Reading a minibinder's interface with a bacterial archease

The binder covers a mixed surface on a bacterial archease domain-containing protein: a stretch of helix, neighbouring strands and the loops around them, with greasy side chains scattered among charged ones. It is an 87-residue minibinder that presents three helices to this surface. All the structures and binding outcomes here come from computation, and none has been measured.

Target sequence: MTYRFVPHTADIRASIEAPTFRRLLEDLVQVLRELVAGDRPVQPHTARVIAVQAPDPPELLLALSREILDAFQLDGFVPARLEIDTLTQPPEPPSLRGRVLGEQFDPARHETQPEIKAVTRHGLVAEPTTEGWRAALLFDV

Starting binder: GVDIDFDADAETVTFTFPSGDTVTVDVSDPGEVTFTPSSPDLTEDDAYAAMDLNFFDDPRFSRRERRKNPALRRLVRAYLEWFRRLN

Predicted complex (target, then binder):
Amino acid sequence: MTYRFVPHTADIRASIEAPTFRRLLEDLVQVLRELVAGDRPVQPHTARVIAVQAPDPPELLLALSREILDAFQLDGFVPARLEIDTLTQPPEPPSLRGRVLGEQFDPARHETQPEIKAVTRHGLVAEPTTEGWRAALLFDV
Amino acid sequence: GVDIDFDADAETVTFTFPSGDTVTVDVSDPGEVTFTPSSPDLTEDDAYAAMDLNFFDDPRFSRRERRKNPALRRLVRAYLEWFRRLN
Repeated sequence: MTYRFVPHTADIRASIEAPTFRRLLEDLVQVLRELVAGDRPVQPHTARVIAVQAPDPPELLLALSREILDAFQLDGFVPARLEIDTLTQPPEPPSLRGRVLGEQFDPARHETQPEIKAVTRHGLVAEPTTEGWRAALLFDV
Repeated sequence: GVDIDFDADAETVTFTFPSGDTVTVDVSDPGEVTFTPSSPDLTEDDAYAAMDLNFFDDPRFSRRERRKNPALRRLVRAYLEWFRRLN
């Protein structure tokens, strides 16, 4: 297991540890999948093109999370997984291009979860470690 | 609390506060969201804060209803942009 949820009274906090920056981003999308659909399977029926870039890794994670959560909140798109075509990482400004695979939210097949209103910069961490990468994110509910 | 009324024909959302004062949000234009308070004591921030408390749990404004109704999506997009300015 490369991520876990950390208890918090008013918000949801996620902690991720991954061996590479690519895996960190893939695991972030798995965190978002669980936040919006629970433990239920999410099928990769459709794809949404994604391109994000940022000055540093914390801001890249924020941009990716916001784009995916916006698609869920506005269009009902549930993420299944991230497929990365191109990835730039430190020491260069990070960026990725690819797609998010997923499907439309269906209350008969997906577990209804508390509304995630936003992801914030508060407590936002994404940094290298001796064993790879770690991240922490706070989701407002 | 704050009562929320959606007029689907006019594409407006009206927040009615305990004082009886209102903020009406016009979401009929894809490019512009406008706020009309009934009192100088109210601003667009009051409407967004009311959304934070009462909007997202209301089945009239569920993600399913947002998918069907561009006006509701425009309101939610405006809320998300407002929230980002605070953070």

At the start, the binder's first helix pairs D52 with target K117, its second lays R63 against target F72 and Q73, and its third runs from target L74 to T120. This design is the current lead until a candidate scores above it, and each candidate is built on and compared with the lead of the moment.

What comes of T43→S/R63→L, in a loop and the second helix? Prediction: the candidate scores about level with the current lead, which stays. Binder position 43 has no lasting target contact either way. Leucine at 63 gives up arginine's salt bridge to target E115, keeps the packing on F72 and Q73, and adds F105. Nonpolar contact may be making up for the lost charge pair.

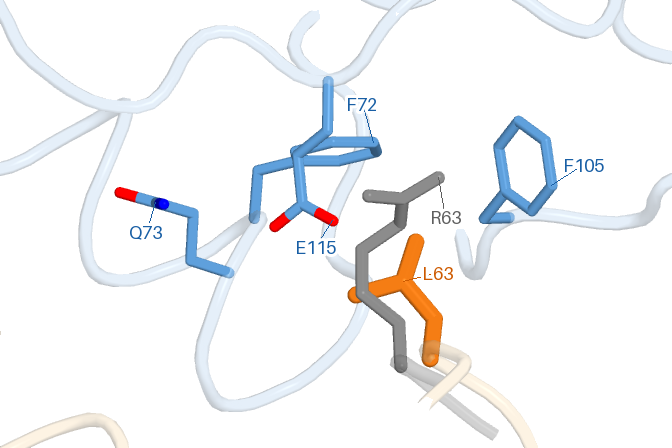
R63→L beside target F72, Q73, F105 and E115, with the old side chain gray, the new one orange and target residues blue. Only one of the repeated predictions is pictured each time, with dashes for its possible hydrogen bonds; the text counts only contacts that most of the models share.

How does D52→E/L80→V fare, in the first and third helices? Prediction: it scores far below the current lead, with no reliable placement on the target. Binder D52 had a salt bridge and a backbone hydrogen bond with target K117, while L80 only grazed D70, Q73 and K117. Either the longer acid or the shorter hydrophobe could be responsible.

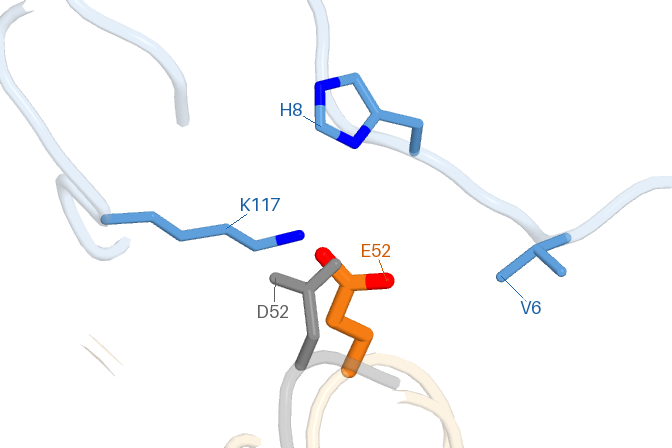
D52→E near target V6, H8 and K117.

What about R63→F/R84→Q, in the second and third helices? Prediction: the modelled interface improves, and both replacements enter the current lead. Binder F63 rests against target F72, Q73, F105 and E115, an aromatic ring among aromatic neighbours. Binder R84 paired with target D70 but sat close to the like charge of target R66. Neutral glutamine hydrogen-bonds to D70 without that repulsion. Either change may contribute.

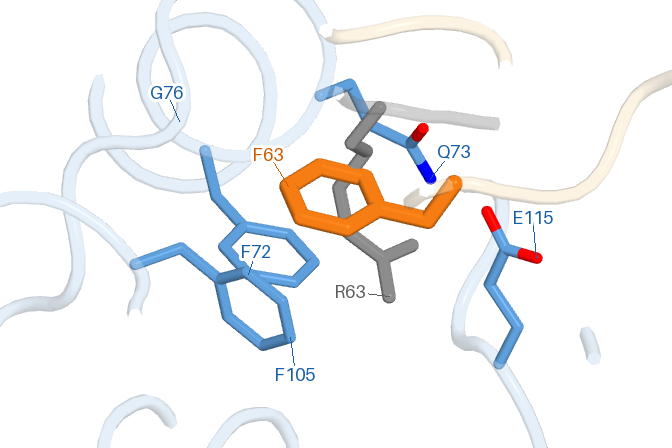
R63→F with target F72, Q73, G76, F105 and E115.

What happens with F63→L alone? Prediction: the candidate is expected to bind more weakly and is set aside. Leucine still meets target F72, Q73 and F105 but no longer packs against E115. This isolates position 63, and suggests that the broad, flat ring covers the patch better than a smaller branched chain.

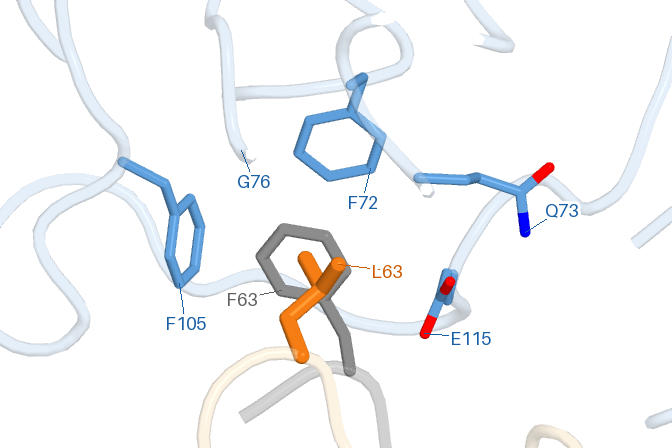
F63→L with target F72, Q73, G76, F105 and E115.

Where does R67→K/Y79→D land, in the second and third helices? Prediction: far below the current lead, and the model cannot settle on a binding position. Binder R67 only brushed target Q104, and Y79 only brushed K117 and D140, so lost contacts explain little. Swapping a ring for an acid near target D140 may be unfavorable, but it is not tested separately.

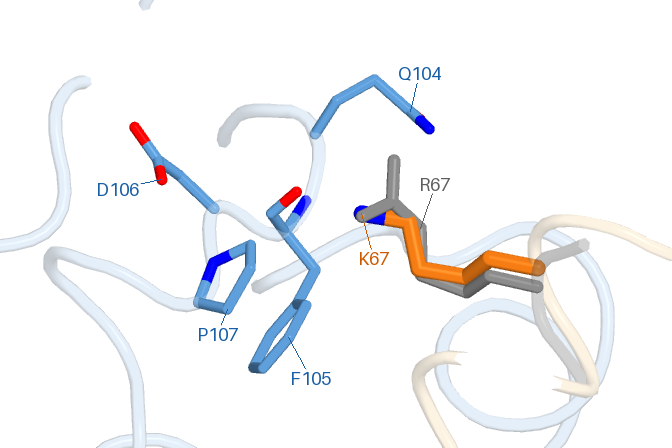
R67→K in superposed models, near target Q104, F105, D106 and P107.

How does the third helix take V76→T/Y79→W? Prediction: the modelled interface improves greatly, and this becomes the current lead. Threonine, similar in shape to valine, keeps the contact with target L74. Tryptophan packs on target K117 and A118, where tyrosine made little contact, and binder R67 now rests on target D75. A larger ring lying along lysine's hydrocarbon stem is a plausible benefit, though the two replacements share the credit.

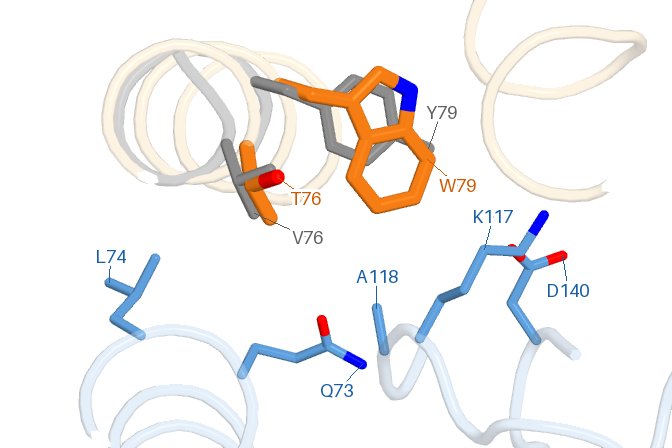
Y79→W and V76→T with target Q73, L74, K117, A118 and D140.

What follows from D57→N/R66→Y, in the binder's first and second helices? Prediction: the candidate falls far below the current lead and has no dependable docked structure. Binder D57 lay against target H8, and binder R66 had a hydrogen bond to target Q73 and a salt bridge to E115. Tyrosine cannot supply that positive charge, which may matter, but D57→N could also be at fault.

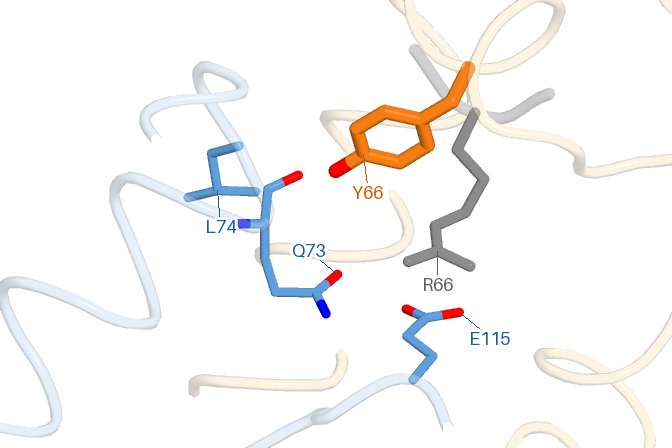
R66→Y in superposed models, near target Q73, L74 and E115.

And R67→T/N87→E, in the second helix and at the binder's tip? Prediction: the modelled interface deteriorates sharply, so neither is kept. Binder R67 hydrogen-bonded to the backbone of target L74 and packed on D75 and G76, an area the short threonine hardly reaches. Binder F63 also loses touch with target E115. E87 still packs on target T120 and bonds to the backbone of R121, so the visible losses centre on the second helix.

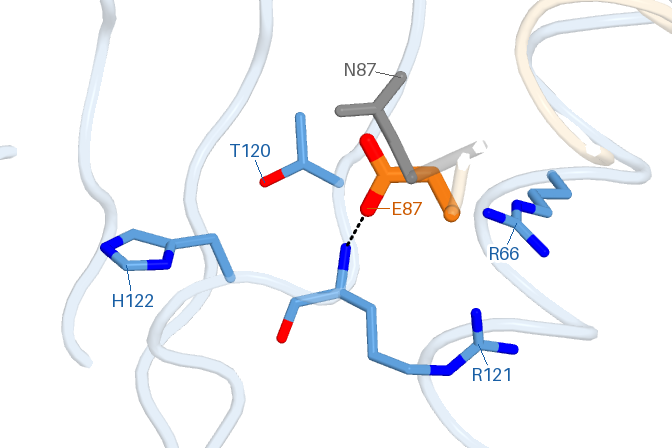
N87→E with target R66, T120, R121 and H122.

What does D57→N/Q84→M do? Prediction: it scores far below the current lead, without a trustworthy binding arrangement. Methionine cannot reproduce the hydrogen bond from binder Q84 to target D70. However, D57→N, at the contact with target H8, has now appeared in two such candidates and remains a possible cause.

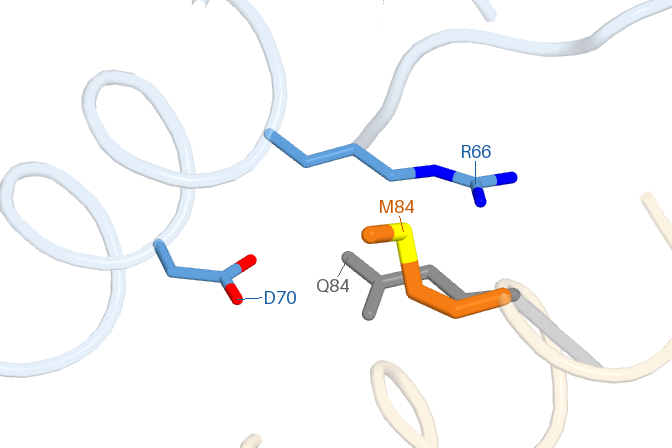
Q84→M in superposed models, near target R66 and D70.

What is the effect of D52→N by itself? Prediction: the candidate is modelled to bind more weakly and is dropped. Asparagine has nearly the shape of aspartate and still hydrogen-bonds to target K117, but it cannot form the salt bridge. Removing the charge also relieves a repulsion with target D140, apparently too little to compensate.

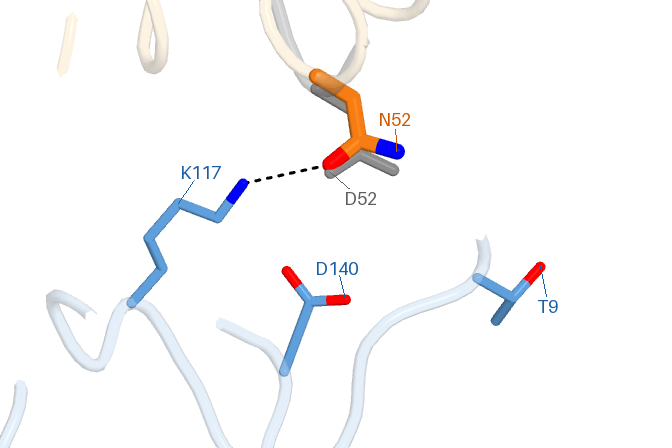
D52→N with target T9, K117 and D140.

How does R67→K/F83→Y compare? Prediction: it scores below the current lead, which stands. Lysine shifts onto target G76 and F105 and lacks arginine's bond to the L74 backbone. In the third helix, tyrosine gains a hydrogen bond to target D140 but gives up phenylalanine's packing on T120. Binder F63 and R66 also lose packing and a salt bridge, respectively, with target E115. A new hydrogen bond need not mean a better interface.

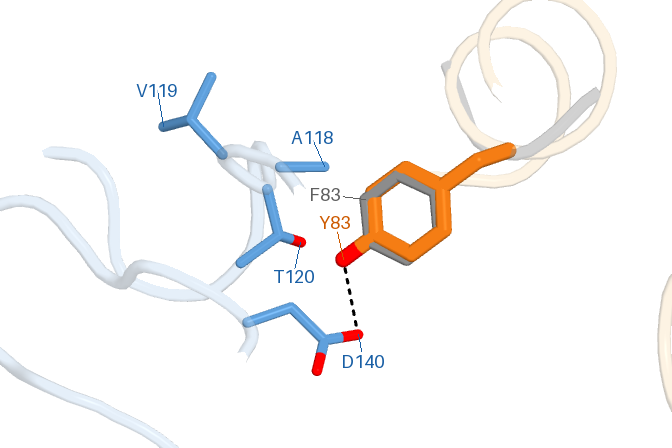
F83→Y with target A118, V119, T120 and D140.

What about D52→E/Q84→H? Prediction: weaker binding is computed, and neither replacement is carried forward. Glutamate loses aspartate's bonds to target K117 while staying near the like charge of D140. Histidine still leans on target R66 but has no hydrogen bond to D70, and binder R64 loses its salt bridge to target E111. Keeping a residue's charge or polarity does not guarantee keeping its geometry.

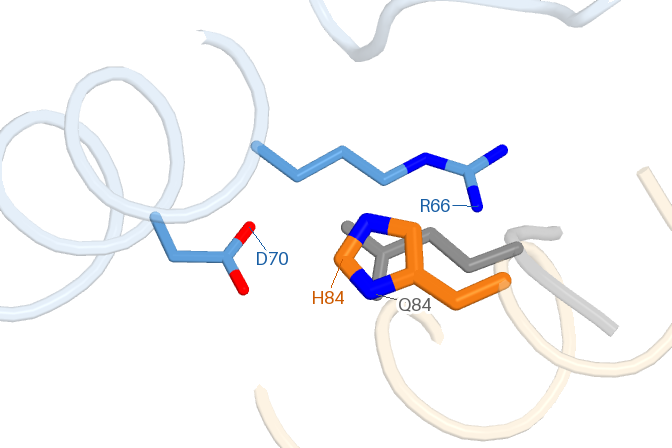
Q84→H with target R66 and D70.

What if F63→R/Q84→R restores the two original arginines? Prediction: the modelled interface deteriorates markedly, and the current lead holds. Binder R63 bonds to the backbone of target Q113 but lacks the ring's packing on Q73 and F105. R84 regains its salt bridge to target D70, along with the unfavorable closeness to target R66. This agrees with the earlier gain from the opposite pair of replacements.

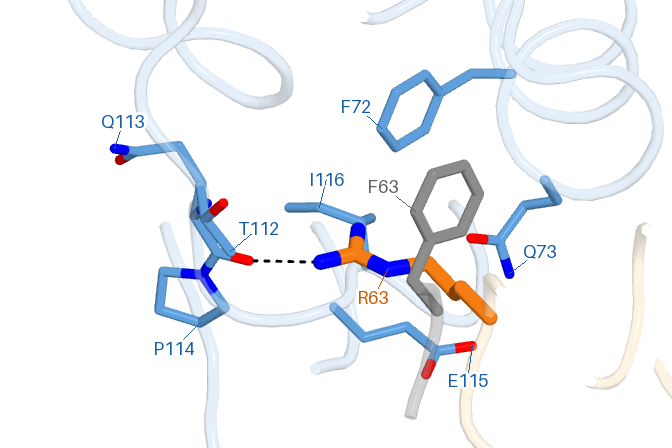
F63→R with target F72, Q73 and T112 through I116.

How does the single replacement R77→N fare in the third helix? Prediction: it scores far below the current lead, and the binder docks differently. Arginine packed on target L74, whereas asparagine ends up loosely beside target E127, P128, T129 and R134. Arginine's long stem may help set the binder's position, although one packing contact hardly explains so large a shift.

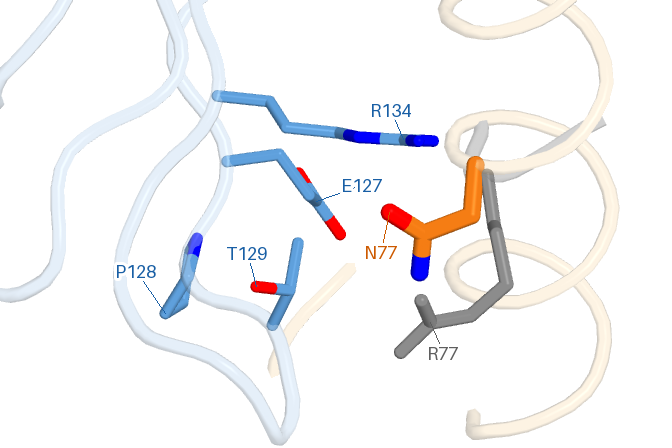
R77→N in superposed models, with target E127, P128, T129 and R134.

What does R67→L bring on its own? Prediction: the candidate is expected to bind more tightly and becomes the current lead. Leucine gives up the hydrogen bond to the backbone of target L74 and the contact with D75, and packs on G76 and F105. A compact hydrophobe seems to suit this spot beside an aromatic ring. Lysine reached the same residues, but with a charge and alongside another replacement. The gain comes even though binder D52 loses its salt bridge to target K117.

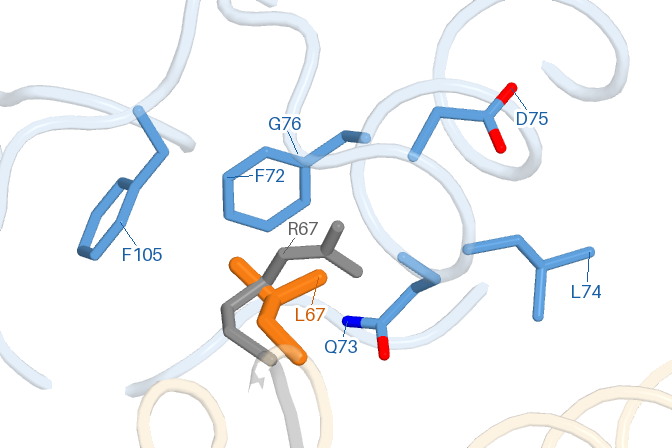
R67→L with target F72 through G76 and F105.

Where does L53→Q/T76→W land, in the first and third helices? Prediction: far below the current lead. Binder position 53 has no persistent target contact before or after. Tryptophan at 76 spreads from target L74 onto Q73 and E115, and binder D52 regains its bonds to K117, but binder F63 loses its packing on E115 and R64 its packing on P107. The bulky ring may push the second helix aside, or losing L53 may unsettle the binder itself.

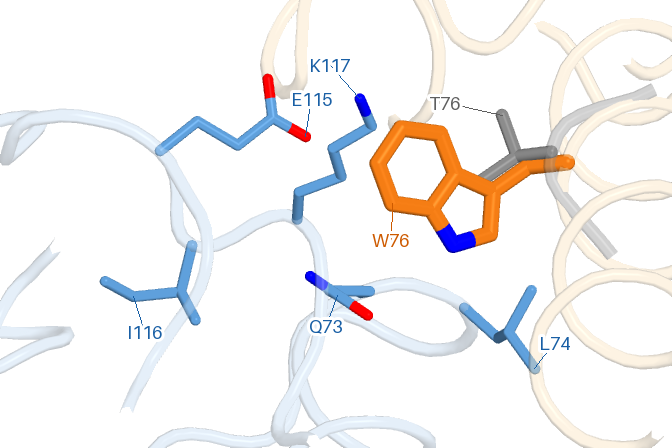
T76→W with target Q73, L74, E115, I116 and K117.

What comes of F56→D/F63→W? Prediction: the candidate scores far below the current lead, and no convincing complex emerges. Binder F56, in the first helix, packed on target K117, and aspartate removes that nonpolar surface. Tryptophan may be too large for the patch around target F72 and F105. With no reliable structure, the two effects cannot be separated.

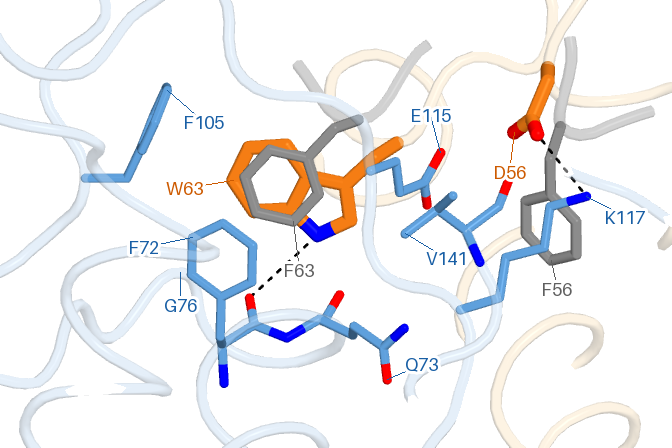
F63→W and F56→D near target F72, Q73, G76, F105, E115, K117 and V141.

What does reversing a charge with D57→R do? Prediction: the modelled interface is essentially unchanged in quality, and the current lead stays. In this design binder D57 has no stable target contact, and arginine merely skims target V141. The position looks peripheral here, though that does not settle what D57→N did in an earlier lead, where it met target H8.

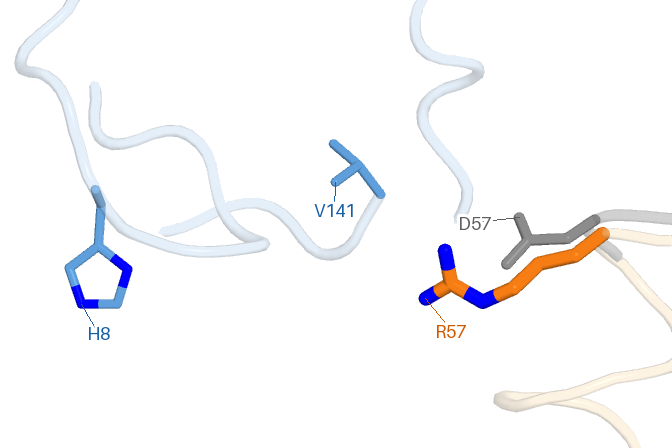
D57→R near target H8 and V141.

And how does R77→I fare? Prediction: it scores far below the current lead, with the binder in a different placement. Isoleucine packs on target T129, whereas arginine lay on L74. A polar and a greasy substitute have now each displaced the binder, so arginine's length or charge may matter, though the contacts do not show which.

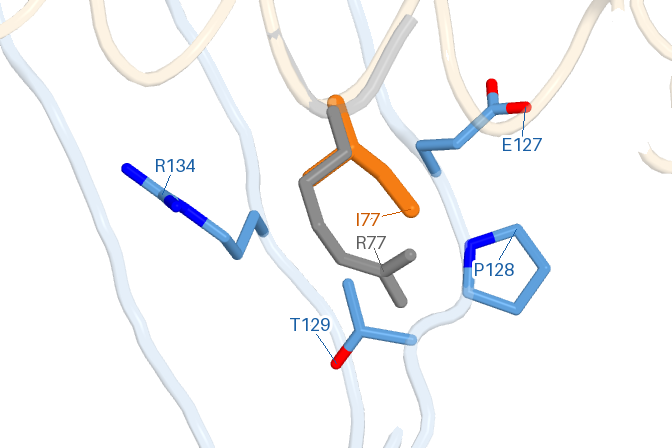
R77→I in superposed models, with target E127, P128, T129 and R134.

The best design overall is the lead that gained R67→L. It carries R63→F/R67→L/V76→T/Y79→W/R84→Q, scores far above the starting binder, and has a confidently predicted interface.

Final binder: GVDIDFDADAETVTFTFPSGDTVTVDVSDPGEVTFTPSSPDLTEDDAYAAMDLNFFDDPRFSFRERLKNPALRRLTRAWLEWFQRLN

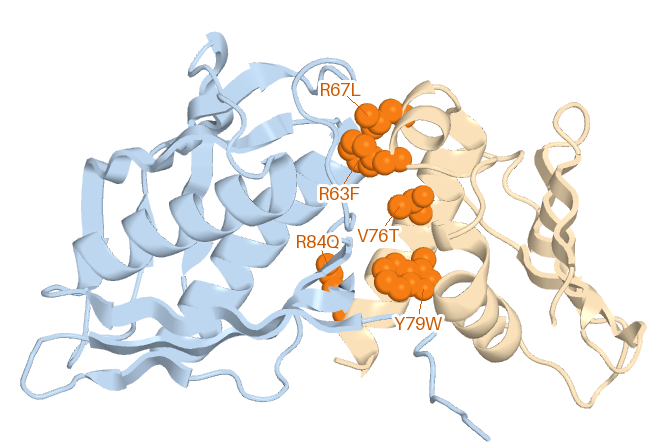
The whole final complex, with the target pale blue, the binder pale orange and the side chains that differ from the start as orange spheres.

For this target, the predictions favor nonpolar cover from the second helix: phenylalanine at binder 63 against target F72 and F105, and leucine at 67 against G76 and F105. Each is supported by a single-replacement comparison. Alongside them, binder R64 and R66 pair with target E111 and E115, although neither is tested alone.

On the third helix, the predictions favor keeping R77 against target L74, with a small residue at 76 and leucine at 80 on the same spot. The best model also has binder W79 and F56 on target K117, F83 on A118, T120 and D140, and N87 bonded backbone to backbone with R121. At 84 it has a neutral hydrogen-bond donor that meets target D70 without repelling target R66. These preferences, R77 aside, rest on contacts or paired replacements. Aspartate at binder 52 scores above asparagine, even though its salt bridge is absent from the final model.

The clearest things to avoid, by these predictions, are shortening R77, shrinking F63 and neutralizing D52. Paired replacements also caution against bulk at binder 76, acids at 56 and 79, and restoring arginine at both 63 and 84.